Researcher: The target is a HEPN domain-containing protein from Umezawaea, possibly just one domain of it.

Target sequence: MNDRNVLDRLAHVERMLSDARTLDGVRVRCGAWLLRTTLERAVVALCAARCGPNGSMHAMLLSLPRYLDDDVAEDTAQLWHALCRAAHHHDYEIAPTVDELRGWHCDTARLADALLAELPDLLPRPRVEAGSRRRG

Starting minibinder: MKKAMKKLEKLQSKALNSLADKGEDERRKWYKSPAAKKLRKQFDKVKKDIKKSGEPPDDEVELYEEIIAIMLDPA

Modelled complex:
Amino acid sequence: MNDRNVLDRLAHVERMLSDARTLDGVRVRCGAWLLRTTLERAVVALCAARCGPNGSMHAMLLSLPRYLDDDVAEDTAQLWHALCRAAHHHDYEIAPTVDELRGWHCDTARLADALLAELPDLLPRPRVEAGSRRRG
Amino acid sequence: MKKAMKKLEKLQSKALNSLADKGEDERRKWYKSPAAKKLRKQFDKVKKDIKKSGEPPDDEVELYEEIIAIMLDPA
């Protein structure tokens, strides 16, 4: 499932990052919030397509290894937690940097794409695991 | 245009502070709250003020408007 809201939010953060001006801390927090909601939307979409709609974001993140390589699932959970901290950051604390937001934008785009690629409507069905050809 | 930009910055900050610690279910409820409706009315007023100025909006103003629209949209 291609989600217009996922693409729109990634594009808006890209526009923030392509500006020559230095972003202020509130702006970086807004970017982080947009990325968090992007990732949340992709996680919800995958879980809803596979297990049905249910559960908290934390529960859905714990279920991701059922559908994704362990590294991708771990990266997704770690990024979500980082984005939550960044979005919630108070004005009087050191804000996340533009370079951090750029890294999170890149990671969010990659992980959201990986999550949406696993939606069953347009993807081949996963093969039954035939044996350990790969380490998990 | 500078007054409108300050109002957009304030709206963005208020919206973020309301949304940052809310999960999807809490955001859905918040969008229907009097606080969210007040922010949307303020946003509409700022958009009207920008239109009335006759000054073409710069790219930064447009990006603020687009992001605030996403933040205040229940979708």

Modeller: All structures and binding effects here are model predictions, not experimental findings.

Researcher: Would R27M, E66D, I67N and I70V together hurt how the binder sticks to the target?

Modeller: Yes, they're predicted to hurt badly. Binder position 27 trades a salt bridge with target Glu40 for packing on Trp33 and Thr37. Asn67 hydrogen-bonds to target His12, where Ile67 packed against His12, Met16 and Leu34. Asp66 keeps the salt bridge to target Arg15 but loses His12, while Val70 leaves target Arg9 for Leu34. Thinner hydrophobic packing may matter, but no mutation is isolated.

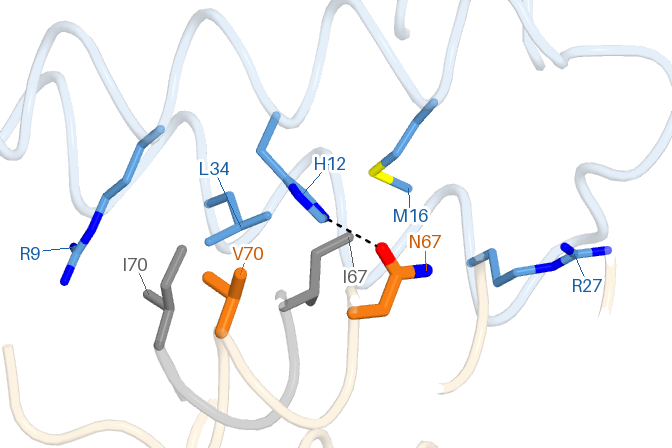
I67N and I70V near target His12, Met16 and Leu34, with old side chains gray, new ones orange and target residues blue. Only one of the repeated predictions is pictured each time, with dashes for its possible hydrogen bonds; only those that persist from model to model count as bonds in the text.

Researcher: Does L16H impair binding?

Modeller: Yes, predicted binding is severely impaired. Leu16, in the binder's first helix, rests on target Arg29, Cys30 and Trp33. Histidine keeps only Arg29 and adds a hydrogen bond to the target's Ala87 backbone, probably a poor exchange for nonpolar contact.

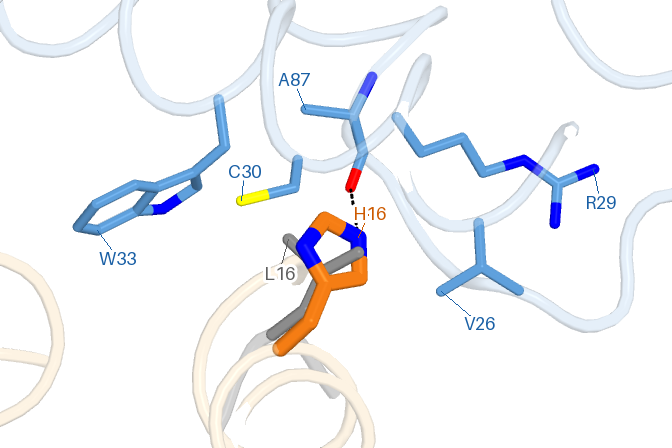
L16H beside target Arg29, Cys30, Trp33 and Ala87.

Researcher: Does K22M improve complementarity at the interface?

Modeller: No, modelled binding worsens. This binder loop residue hydrogen-bonds to target Arg36 through its backbone, and methionine does too. Binder Gln12 loses its hydrogen bond to target Arg27, but others form elsewhere, so the contacts offer no clear explanation.

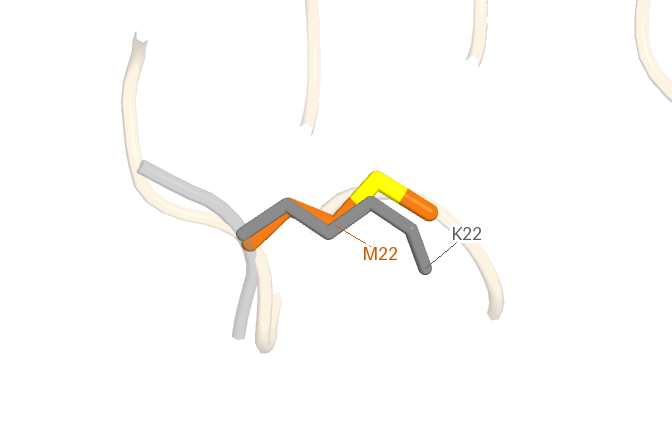
K22M, with no target residue close enough to draw.

Researcher: Judge the I70F variant: does binding drop?

Modeller: No, it's predicted to climb. Ile70, in the binder's fourth helix, packs against target Arg9 and His12. Phenylalanine keeps both and also reaches Asp8 and Leu34, so the larger ring plausibly fills that surface better. This becomes the running best.

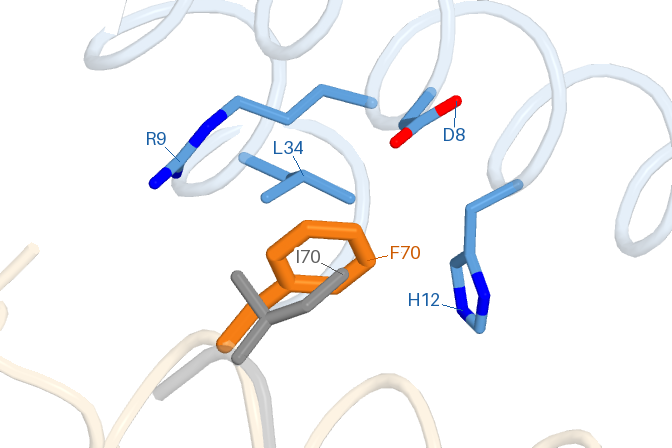
I70F among target Asp8, Arg9, His12 and Leu34.

Researcher: Would adding L19W, E62A, Y64H and I67V hurt?

Modeller: Yes, they're expected to hurt greatly, and the binder has no reliable placement. In the running best, Leu19 meets target Trp33, Glu62 grazes Arg15, Tyr64 lies against Arg27, and Ile67 contacts His12, Cys30 and Leu34. Resizing several packed side chains may spoil the fit, though the culprit is unknown.

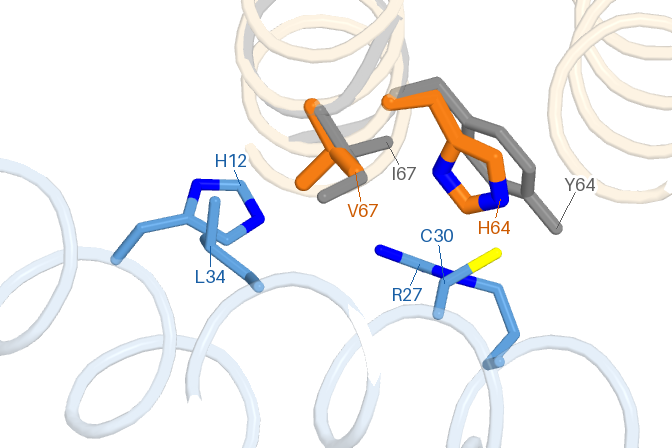
I67V and Y64H laid onto the earlier pose, near target His12, Arg27, Cys30 and Leu34.

Researcher: Do Q12D, A20H, Y64E and A75Q impair binding?

Modeller: Yes, heavily, according to the prediction, which again settles on no convincing arrangement. Beforehand, binder Gln12 and Tyr64 both contact target Arg27, Ala20's backbone bonds to Arg36, and Ala75 only brushes Arg9 and Arg41. The acids might sacrifice packing, or the histidine might crowd the target, but those effects can't be separated.

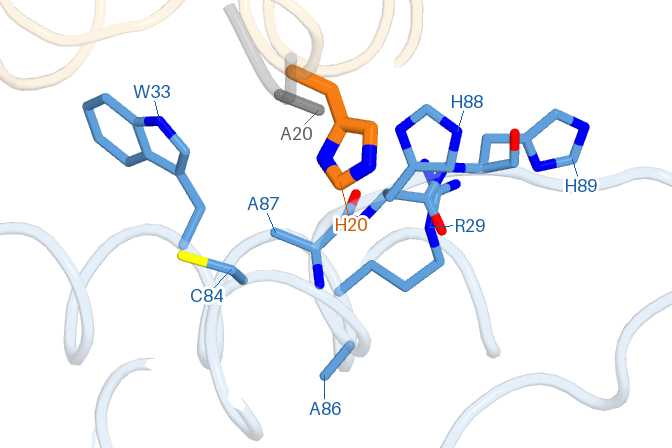
A20H laid onto the earlier pose, near target Arg29, Trp33, Ala87 and His88.

Researcher: Do L16E, L19I, E62F and E66D improve complementarity?

Modeller: No, computed binding worsens sharply, with no dependable pose. The mutations replace both binder leucines on target Trp33, along with Glu62 near Arg15 and Glu66, which grips His12 and Arg15. A charge at position 16 is one suspect, since polar histidine also fared poorly there.

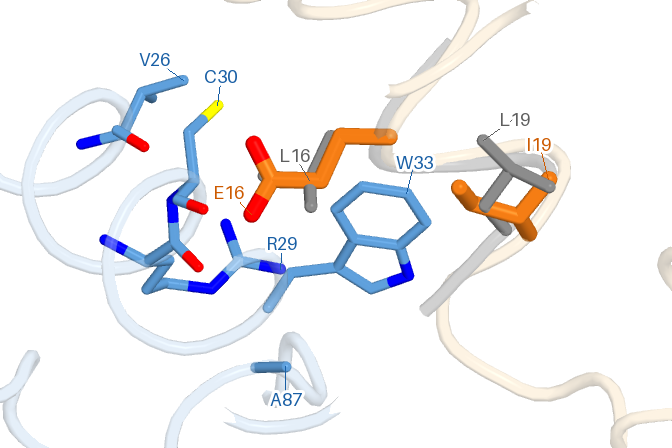
L16E and L19I laid onto the earlier pose, near target Arg29, Cys30 and Trp33.

Researcher: Judge Y64Q: does binding drop?

Modeller: Yes, the predicted drop is steep. Glutamine still touches target Arg27 from the binder's fourth helix, but lacks tyrosine's broad aromatic face, which may suit arginine better. Binder Gln12 also loses its hydrogen bond to that arginine, and Ile67 shifts from target Leu34 to Met16.

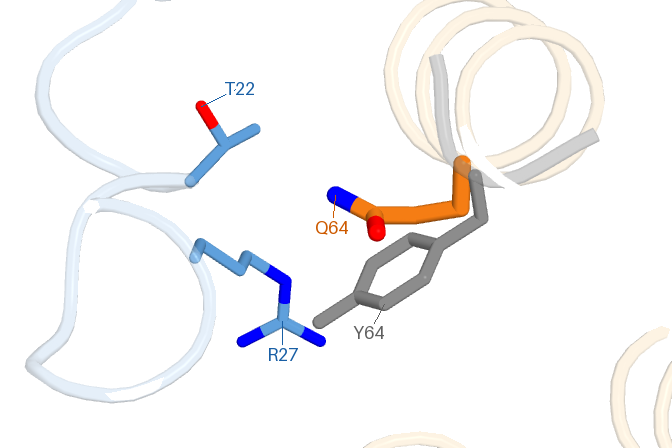
Y64Q beside target Thr22 and Arg27.

Researcher: Would E9N hurt?

Modeller: Yes, it should hurt considerably. Glu9, in the binder's first helix, has no steady target contact, whereas asparagine hydrogen-bonds to target Asp24 and packs on Val26. However, binder Gln12 leaves target Cys30, Ile67 leaves Leu34, and Glu66 loses its hydrogen bond to His12. The new contacts may come at the expense of more useful ones.

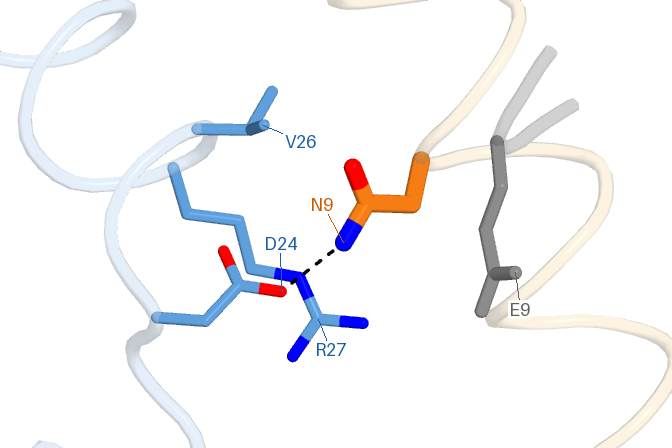
E9N near target Asp24, Val26 and Arg27.

Researcher: Do S13T, E55K, D59R and A75Q impair binding?

Modeller: No, they improve predicted binding. Binder Asp59 only skimmed target Arg15, while Arg59 packs against target Asp19 and forms a salt bridge with it. Thr13 just grazes target Val26, as serine did, position 55 still makes no steady contact, and Gln75 brushes target Arg9. The charge pair is a plausible contributor, though untested alone. All four join the running best.

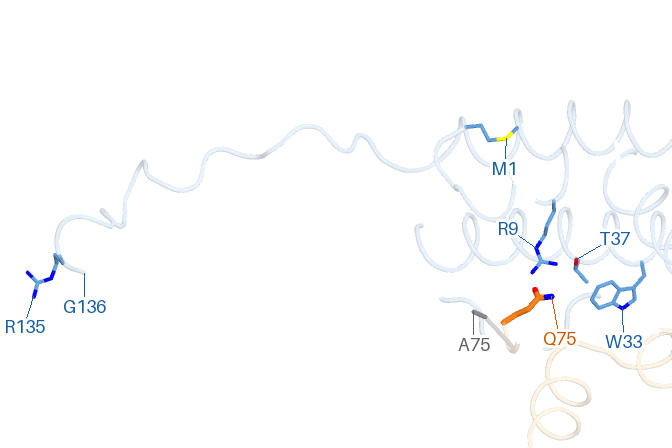
A75Q near target Arg9, Trp33 and Thr37.

Researcher: Does Q12I improve complementarity?

Modeller: No, binding is predicted to worsen. Binder Gln12 packs against target Cys30, but isoleucine only skims Cys30 and Val26, and binder Met71 also loses Cys30. The shorter, branched side chain may fit less well despite being more hydrophobic.

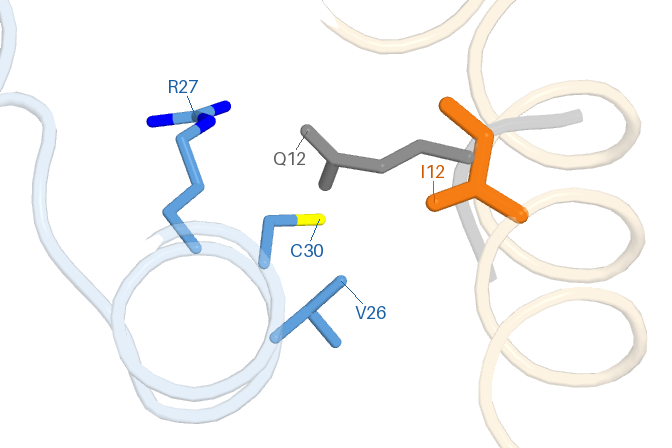
Q12I beside target Val26, Arg27 and Cys30.

Researcher: Judge K47E: does binding drop?

Modeller: No, it climbs in the model. Neither residue at this position in the binder's third helix holds a steady target contact. Binder Gln75 gains a backbone hydrogen bond to target Arg9, but the contacts don't show how the charge reversal would help. K47E is carried into the running best.

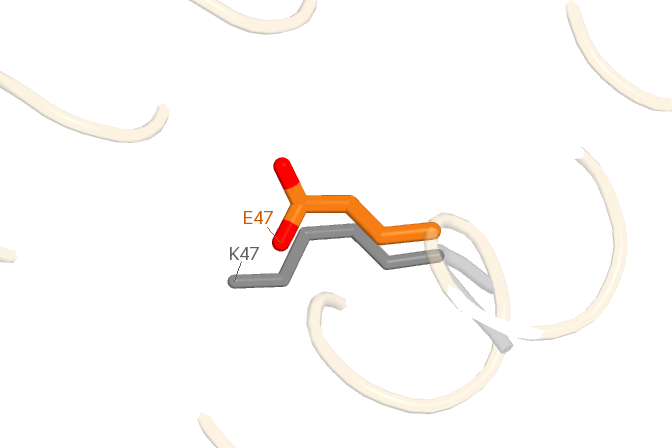
K47E, with no target residue close enough to draw.

Researcher: Would K22R hurt?

Modeller: Yes, it's predicted to hurt a great deal. The backbone bond to target Arg36 survives, but binder Glu60 loses contact with target Ala20 and the Arg21 backbone, and binder Gln12 leaves Val26. Since methionine also did worse, positive charge alone doesn't seem to explain the preference for lysine.

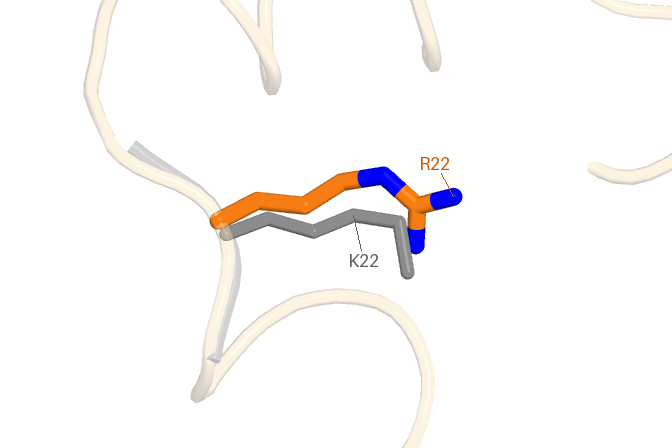
K22R, with no target residue close enough to draw.

Researcher: Do Q12I, E24Q, E66D and F70M impair binding?

Modeller: Yes, modelled binding is strongly impaired. Binder Ile12 keeps just a light touch on target Cys30, and Met70 lacks phenylalanine's contact with target Asp8. Asp66 retains target His12 and Arg15, and position 24 stays marginal, near target Val44. Binder Glu60 also comes away from target Ala20 and Arg21. Q12I was unfavorable before, but the blame here can't be apportioned.

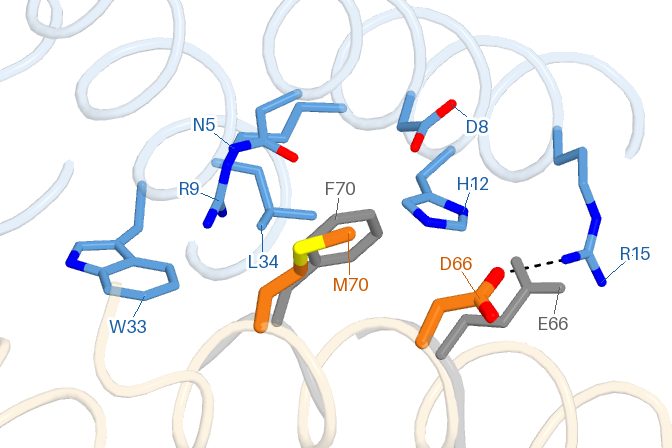
F70M and E66D near target Asp8, Arg9, His12, Arg15 and Leu34.

Researcher: Does Q12I alone improve complementarity, now that K47E is present?

Modeller: No, predicted binding worsens again. Glutamine's packing on target Val26 and Cys30 dwindles to glancing contact, and binder Arg27 loses its salt bridge to target Glu40. The repeat suggests glutamine's shape suits this spot better.

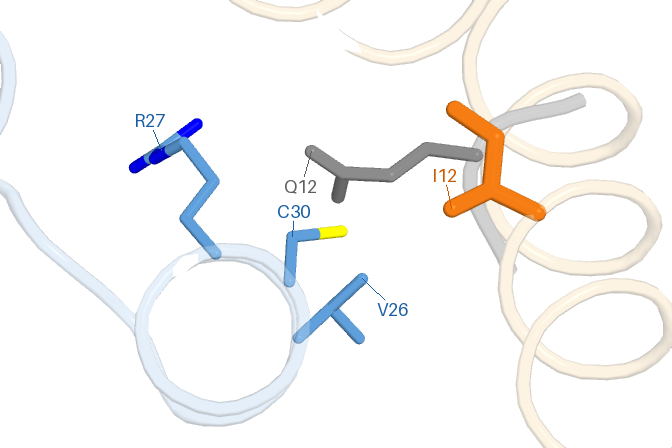
Q12I near target Val26, Arg27 and Cys30.

Researcher: Judge E60M: does binding drop?

Modeller: Yes, it's predicted to plunge, leaving no trustworthy pose. Glu60, in the binder's fourth helix, packs against target Ala20 and Arg21, hydrogen-bonds to the Arg21 backbone and forms a salt bridge with target Arg27. Methionine has no carboxylate, so it probably removes a polar anchor.

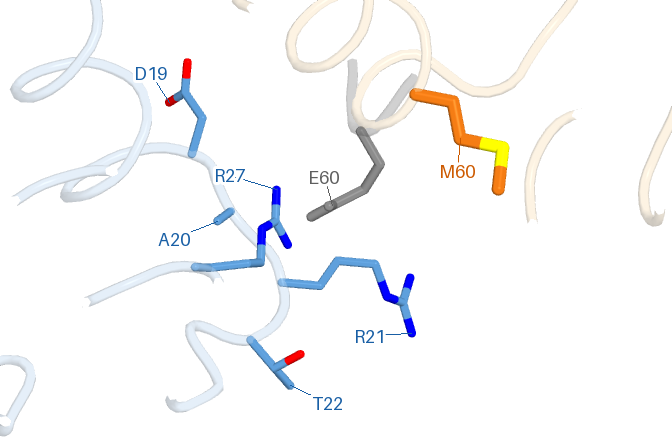
E60M laid onto the earlier pose, near target Ala20, Arg21 and Arg27.

Researcher: Which design is best overall?

Modeller: The one carrying S13T, K47E, E55K, D59R, I70F and A75Q. It is predicted to bind far better than the start, with a confidently modelled interface.

Final sequence: MKKAMKKLEKLQTKALNSLADKGEDERRKWYKSPAAKKLRKQFDKVEKDIKKSGKPPDREVELYEEIIAFMLDPQ

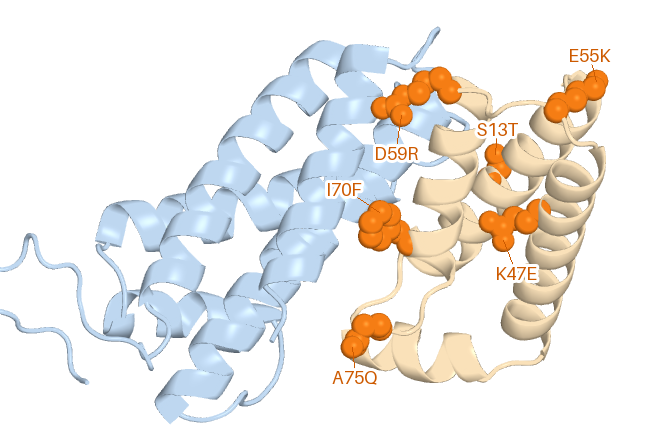
The final complex, with the target pale blue, the binder pale orange and side chains that differ from the start as orange spheres.

Researcher: What does this target want from a binder?

Modeller: The predictions favor a hydrophobic center, with binder Leu16, Leu19, Ile67 and Met71 covering target Cys30, Trp33 and Leu34, and Leu63 on Met16. They favor aromatic rings at binder position 70, against target Arg9 and His12, and position 64, against target Arg27. Around these, the best design pairs binder Glu60 with target Arg27, Glu66 with Arg15, Arg27 with Glu40 and Arg59 with Asp19, although only Glu60 is tested alone. The binder's backbone at positions 20 and 22 holds target Arg36.

The predictions also favor keeping binder Glu9, Gln12 and Lys22. They argue against polar residues at position 16, losing the ring at 64 or the acid at 60, and gaining a hydrogen bond at the cost of established packing.